# Interface changes in a minibinder against VorC

The target was the ketoisovalerate oxidoreductase subunit VorC of Methanothermobacter marburgensis: MKKAYPVINRVECKACERCIIACPRKVLYMSNKINERGYHYVEYRGEGCNGCGNCYYTCPEINAIEVHIERCEDGDTDG

The starting design was an 89-residue minibinder: GPPKMPNRVLKEAAKELKPLVDKAVKENGMSEDERLKLVKLVKKALFLIQEKELGEKTVKEIKKAIKKAGKKGSDALLKAIKKIVKKLQ

In silico complex, binder last:
Amino acid sequence: MKKAYPVINRVECKACERCIIACPRKVLYMSNKINERGYHYVEYRGEGCNGCGNCYYTCPEINAIEVHIERCEDGDTDG
Amino acid sequence: GPPKMPNRVLKEAAKELKPLVDKAVKENGMSEDERLKLVKLVKKALFLIQEKELGEKTVKEIKKAIKKAGKKGSDALLKAIKKIVKKLQ
């Protein structure tokens, strides 16, 4: 089973909302807090990411979003 | 193969590229639309580097292209990055 999640670099987010719109799983939202530059940065709800990378691709800031994919080897066998 | 290497390459490269891109945008007086095109191309190149498990050498090519385009205009800069993306595909 793979676990995927976005990581938001809060200081680099400029609250453009493109990633929220692009997320097919709708797991991103605007924080009610602001970063040190005065922007309501985007947050991850903590679950539901499918690892598609749309948020990374659409974000207008180069280093504001990462998409992490963790491969877990389950003991799953056919049979 | 280790599943985390592509994310590490992207993270470090993006950190290094941000100030270079910001400087190029400012020096060329790029519109927001032009800036978005540049950022999209740079991020596409980084994604391809991650997907094909390429190393820091390819990242350095992107950095050099941004620096070389300098003040030659947004068109030259965009063309240089687009050429790199094409080679990566």

The site on VorC ran from the helical Y56 and Y57, through a loop spanning C59 to N63, into a strand spanning E66 to I69, with E12 nearby. Binder helix 1 faced the strand and the end of the loop, while helix 2 faced the loop and the tyrosines. All structures and outcomes here were computed, and none was tested by experiment.

## K40Y and F47M

The K40Y/F47M mutant was predicted to grip the target more tightly than the starting design. On helix 2, K40 had only grazed target Y57, and F47 had only grazed target Y56. Now Y40 packed against Y57 and M47 against both rings. An aromatic ring and a flexible methionine plausibly covered the tyrosines better, though their contributions were not separated. This mutant became the current lead.

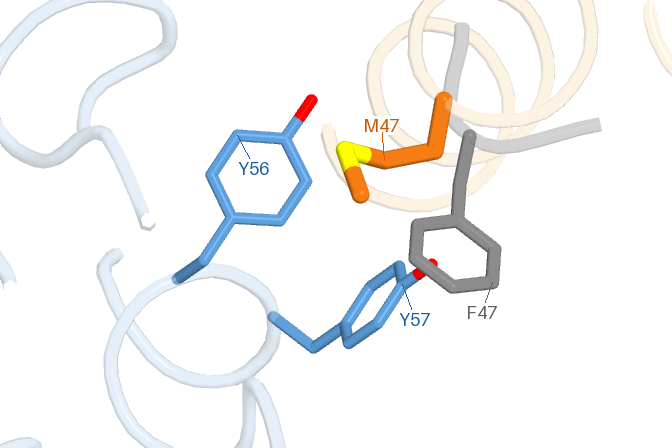
F47M beside target Y56 and Y57, with the old side chain in gray, the new one in orange and target residues in blue. In every panel, a dashed line is a polar contact in that particular model; the description keeps to bonds found in a majority of the models.

## G1Y and K18Y

On this prediction, G1Y with K18Y made binding far weaker, and both were dropped. G1 had no lasting target contact, whereas K18 on helix 1 had rested against target E12 and N63. The mutant could not be placed reliably. Replacing a positive charge near E12 with a bulky ring was one possible cause.

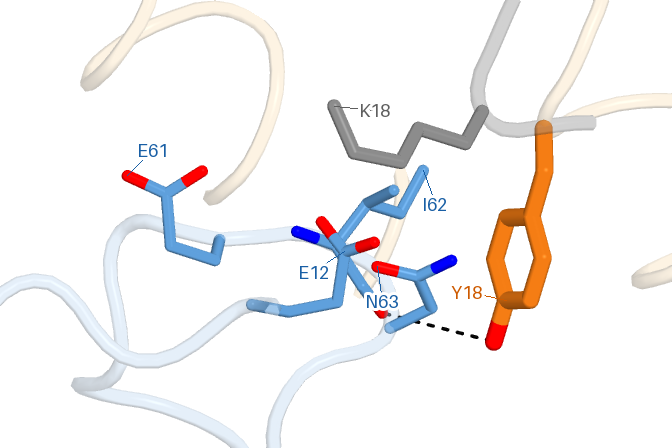
K18Y with target E12, E61, I62 and N63.

## R35G and Y40F

The R35G/Y40F mutant looked like a worse binder than the current lead in the prediction. F40 still packed against target Y57, but G35 lost the hydrogen bond from R35 to the backbone of target P60. That loss, perhaps with glycine loosening helix 2, seemed a likelier cause than the missing tyrosine hydroxyl.

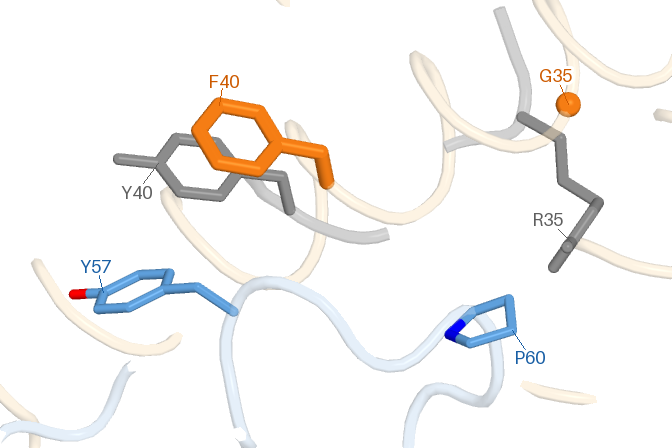
Y40F and R35G with target Y57 and P60.

## N7I and K11R

With N7I and K11R, the modelled binder held the target more tightly. On helix 1, I7 packed against target H68, which N7 had only brushed. R11 kept the lysine's packing against target E66 and also formed a salt bridge to it and a hydrogen bond to H68. A nonpolar surface against the histidine and arginine's several hydrogen-bond donors could each have helped. Both changes were carried forward.

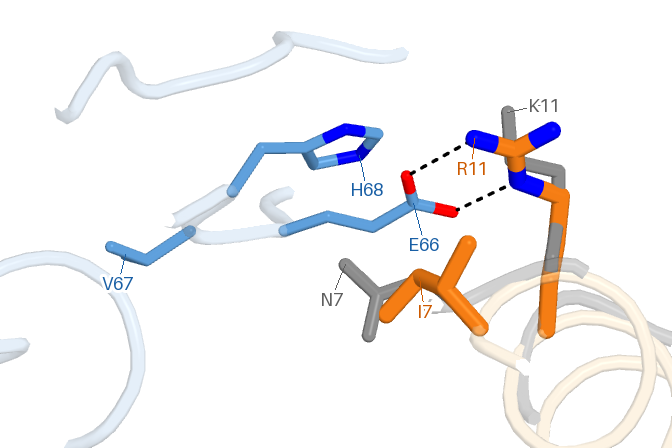
K11R and N7I with target E66, V67 and H68.

## P3S and V39L

P3S with V39L was predicted to weaken binding. Binder position 3 stayed off the target. On helix 2, L39 reached target P60 as well as I62, the valine's partner, while I62 lost its contact with binder V21 and gained one with binder K18. Leucine's shape may have shifted the packing around the loop unfavorably.

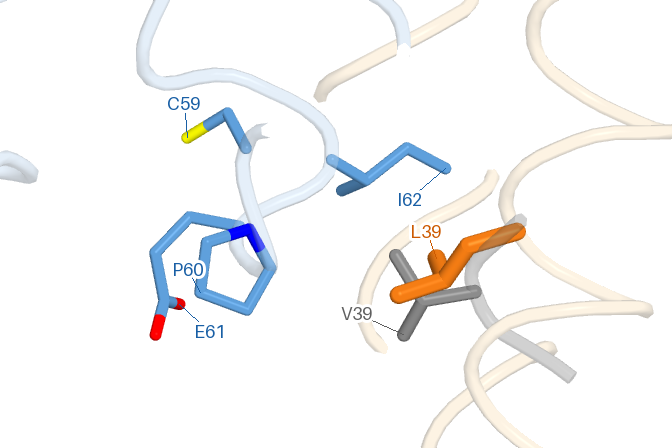
V39L with the target loop from C59 to I62.

## R35T and K43L

The R35T/K43L mutant looked like a far worse binder than the current lead, with no dependable predicted pose. R35 had hydrogen-bonded to the target backbone at P60. K43 had done so at Y56, C59 and E61, while packing against target Y56 and I62. Leucine's side chain cannot donate hydrogen bonds and threonine is short, so the mutant probably lost its polar hold on the loop.

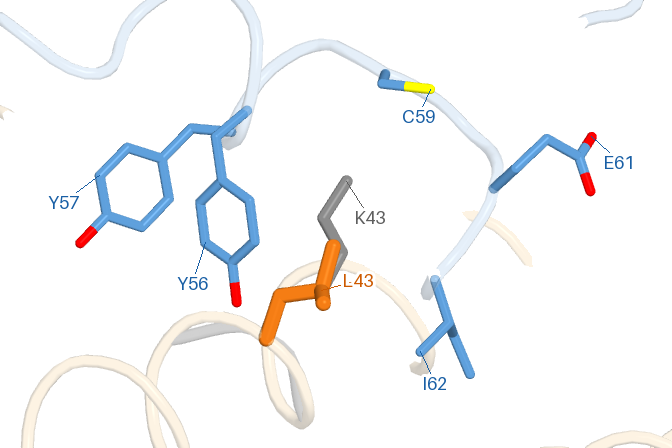
K43L laid onto the current lead's pose, with target Y56, Y57, C59, E61 and I62.

## L36K and L46V

The L36K/L46V form was computed to grip the target much less tightly. On helix 2, L36 had lain against target P60 and L46 had skimmed target Y56. No trustworthy pose emerged for the mutant. A charged lysine may have suited the nonpolar proline ring poorly, or valine may have disturbed the helix.

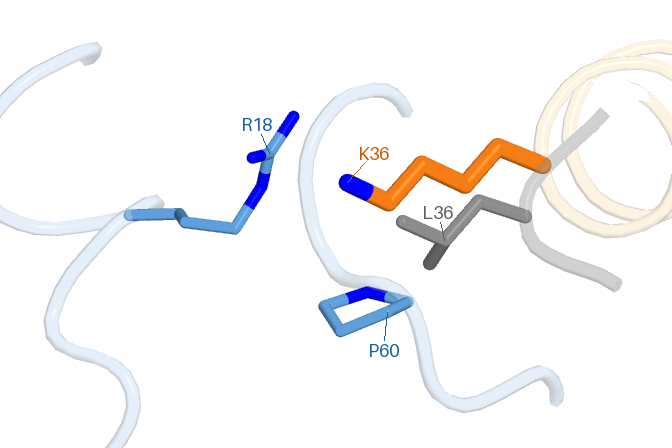
L36K with target R18 and P60.

## M5S and M47F

On this prediction, M5S with M47F left binding far weaker and the pose uncertain. M5, in a binder loop, had made no stable target contact, while M47 had covered target Y56 and Y57. The return to a rigid phenylalanine was the more obvious suspect, although the starting design had docked with F47.

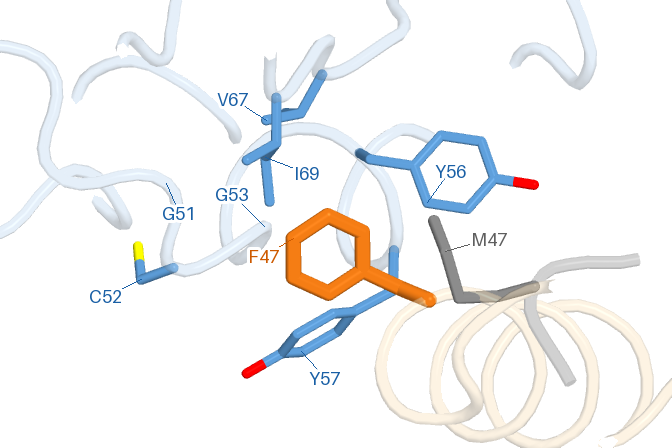
M47F with target residues including Y56, Y57, V67 and I69.

## I7N, R11K and V85I

The I7N/R11K/V85I mutant came out as a worse predicted binder than the current lead. K11 kept the salt bridge to target E66, but both the hydrogen bond from R11 and the packing from I7 to target H68 disappeared. Binder position 85, on helix 4, stayed off the target. The result suggested that engaging H68 mattered.

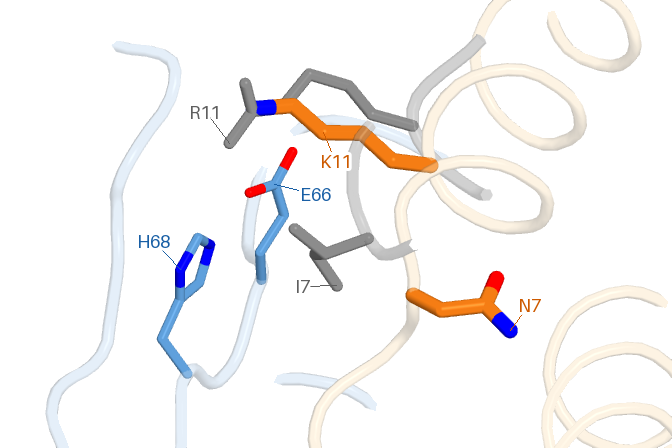
R11K and I7N with target E66 and H68.

## R11L and V39M

The R11L/V39M form was predicted to hold the target far less tightly, and its placement was unresolved. Leucine could not replace the polar bonds from R11 to target E66 and H68. Methionine may also have been too long for the space V39 had filled beside target I62.

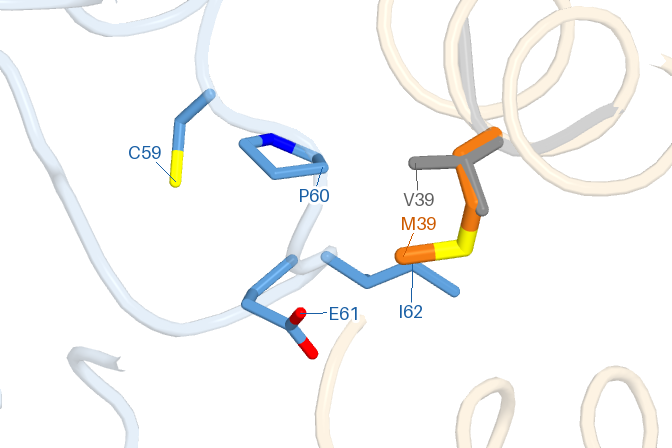
V39M laid onto the current lead's pose, with target C59 to I62.

## L10V and V39I

L10V with V39I made predicted binding stronger, and both entered the current lead. I39 packed against target I62 as valine had, and binder position 10 remained out of contact. Elsewhere, binder A14 gained packing against target N63, and binder Q50 gained a hydrogen bond to the backbone of target V67. Isoleucine adds a carbon while keeping valine's branching near the backbone, which may have improved the fit, but L10V could also have adjusted the helices.

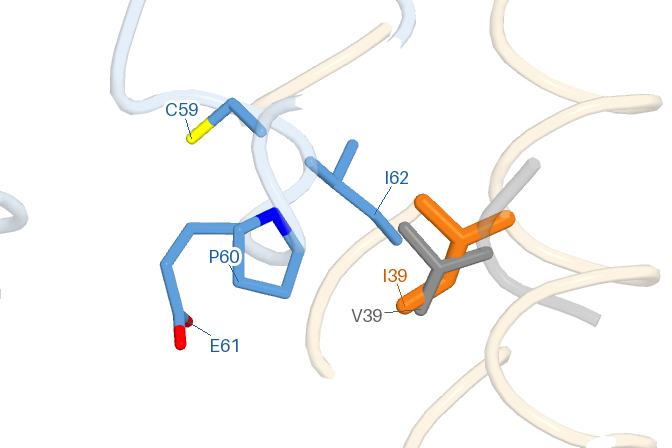
V39I with target C59, P60, E61 and I62.

## M5S, E51L and I84V

The M5S/E51L/I84V mutant looked like a better binder than the current lead when modelled, and all three changes were kept. Unlike E51, L51 on helix 2 lightly touched the nonpolar target I69. Binder positions 5 and 84 stayed off the target, so contacts explained little of the gain. The tolerance of S5 here pointed to M47F as the cause of the earlier M5S/M47F loss.

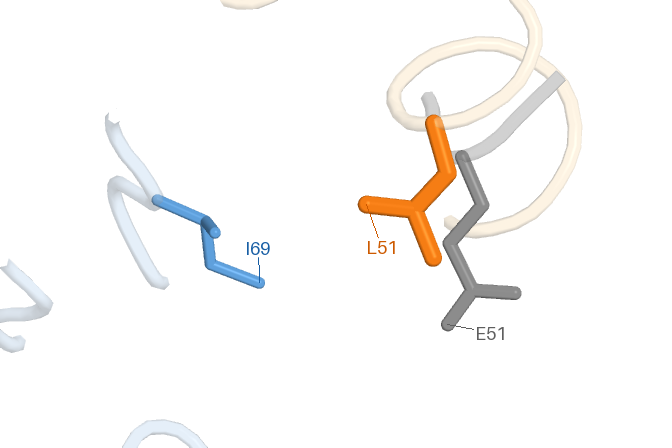
E51L with target I69.

## A14L and Q50M

With A14L and Q50M, the binder's computed grip was far looser. A14 had sat against target N63, whereas the larger L14 met target I62, as binder K18 now did too. M50 scarcely reached target V67 and lacked the glutamine's hydrogen bond to its backbone. Crowding at the loop and the lost bond were both plausible costs.

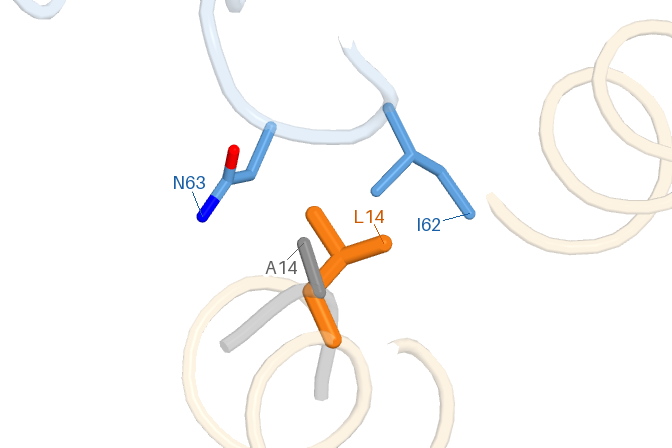
A14L with target I62 and N63.

## L17F and K43R

L17F with K43R was predicted to make binding much weaker. On helix 1, F17 lost the leucine's faint contact with target I62. R43 kept hydrogen bonds to the target backbone at Y56 and E61 and added I62 and I65, but lost the C59 bond and the Y57 packing. The larger arginine may have fitted the loop less well despite its new bonds, though L17F could have shared the blame.

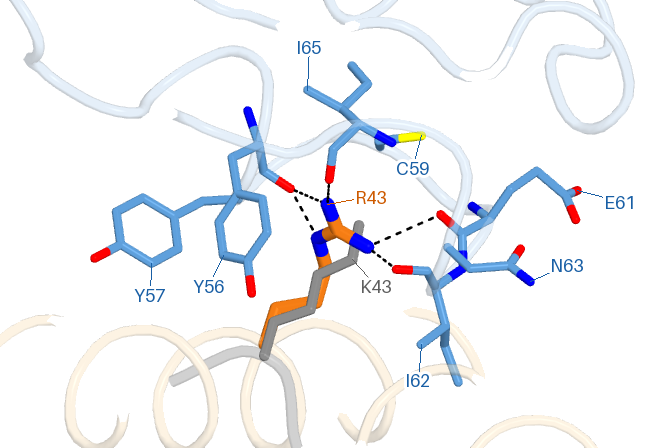
K43R with target Y56, Y57, C59, E61, I62, N63 and I65.

## I7F and A14T

The modelled I7F/A14T mutant looked like a poorer binder than the current lead. I7 had packed against target E66 and H68, but F7 kept only H68. T14 touched target I62 as well as N63, and binder K18 gained contacts with both. As with A14L, a larger residue at 14 accompanied a loss, hinting that space there was limited.

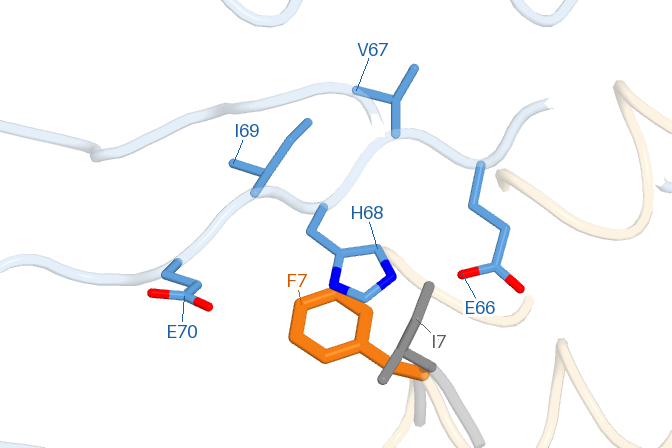
I7F with target E66 through E70.

## L17K, Y40R and K43R

The L17K/Y40R/K43R form was expected to grip the target far less tightly, and no convincing pose was found. The changes put charges where L17 had brushed target I62 and Y40 had packed against target Y57, and again replaced the lysine bonded to the target loop. Any of them could have contributed.

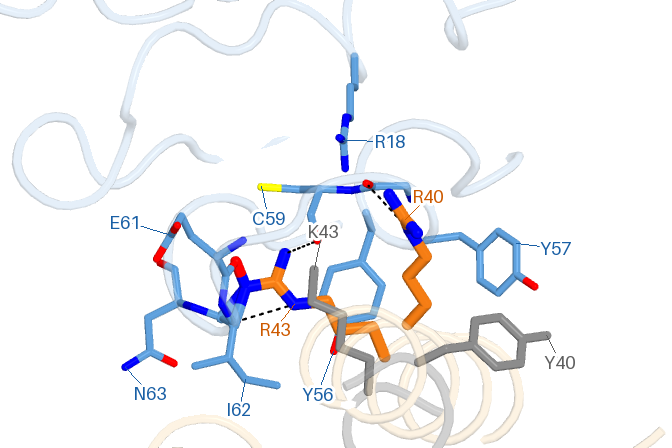
K43R and Y40R with target R18 and residues around Y56, Y57 and I62.

## R11N and I39T

On this prediction, R11N with I39T made binding weaker. N11 packed against and hydrogen-bonded to target E66, but the salt bridge was gone. T39 still met target I62, and binder M47 gained contact with target V67. Losing the charge pair, or placing a hydroxyl against the nonpolar I62, probably accounted for the decline.

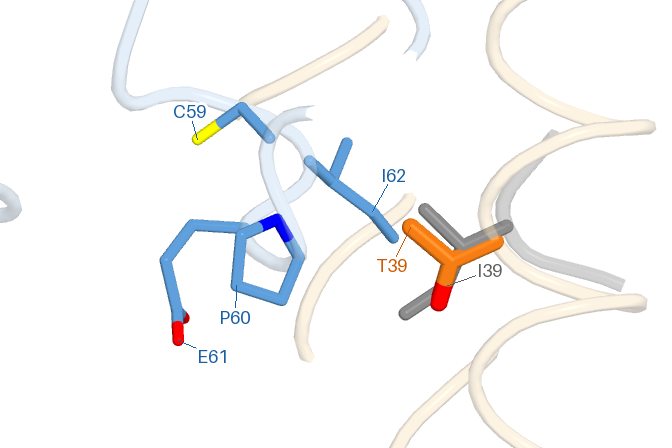
I39T with the target loop from C59 to I62.

## The final design

The best design carried M5S, N7I, L10V, K11R, V39I, K40Y, F47M, E51L and I84V. It was predicted to bind far better than the start, with a confidently modelled interface.

Its sequence was: GPPKSPIRVVREAAKELKPLVDKAVKENGMSEDERLKLIYLVKKALMLIQLKELGEKTVKEIKKAIKKAGKKGSDALLKAIKKVVKKLQ

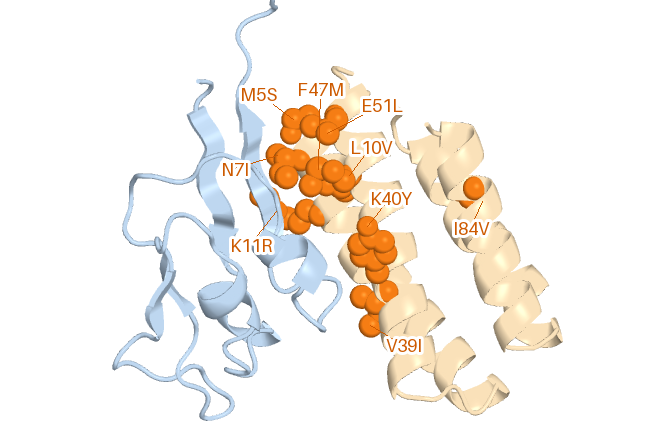
The final complex, with the target in pale blue, the binder in pale orange and side chains that differ from the start as orange spheres.

## What VorC wanted from a binder

Changes were always tested in groups, so preferences at single positions remained inferences. On binder helix 2, the predictions favored K43, R35 and Q50 for hydrogen bonds to the target backbone. Around them, they favored nonpolar L36 against target P60, an aromatic residue at 40 against target Y57, and flexible M47 across target Y56 and Y57. Binder position 39 did best as isoleucine, nonpolar and branched near the backbone, sharing target I62 with binder V21.

On helix 1, the predictions favored aliphatic I7 against target H68, positively charged R11 paired with target E66, and small A14 beside target N63. They disfavored mutants that replaced binder K43, even with arginine, removed the charge at 11, 18 or 35, enlarged 14, charged 36 or 40, or put leucine, methionine or threonine at 39.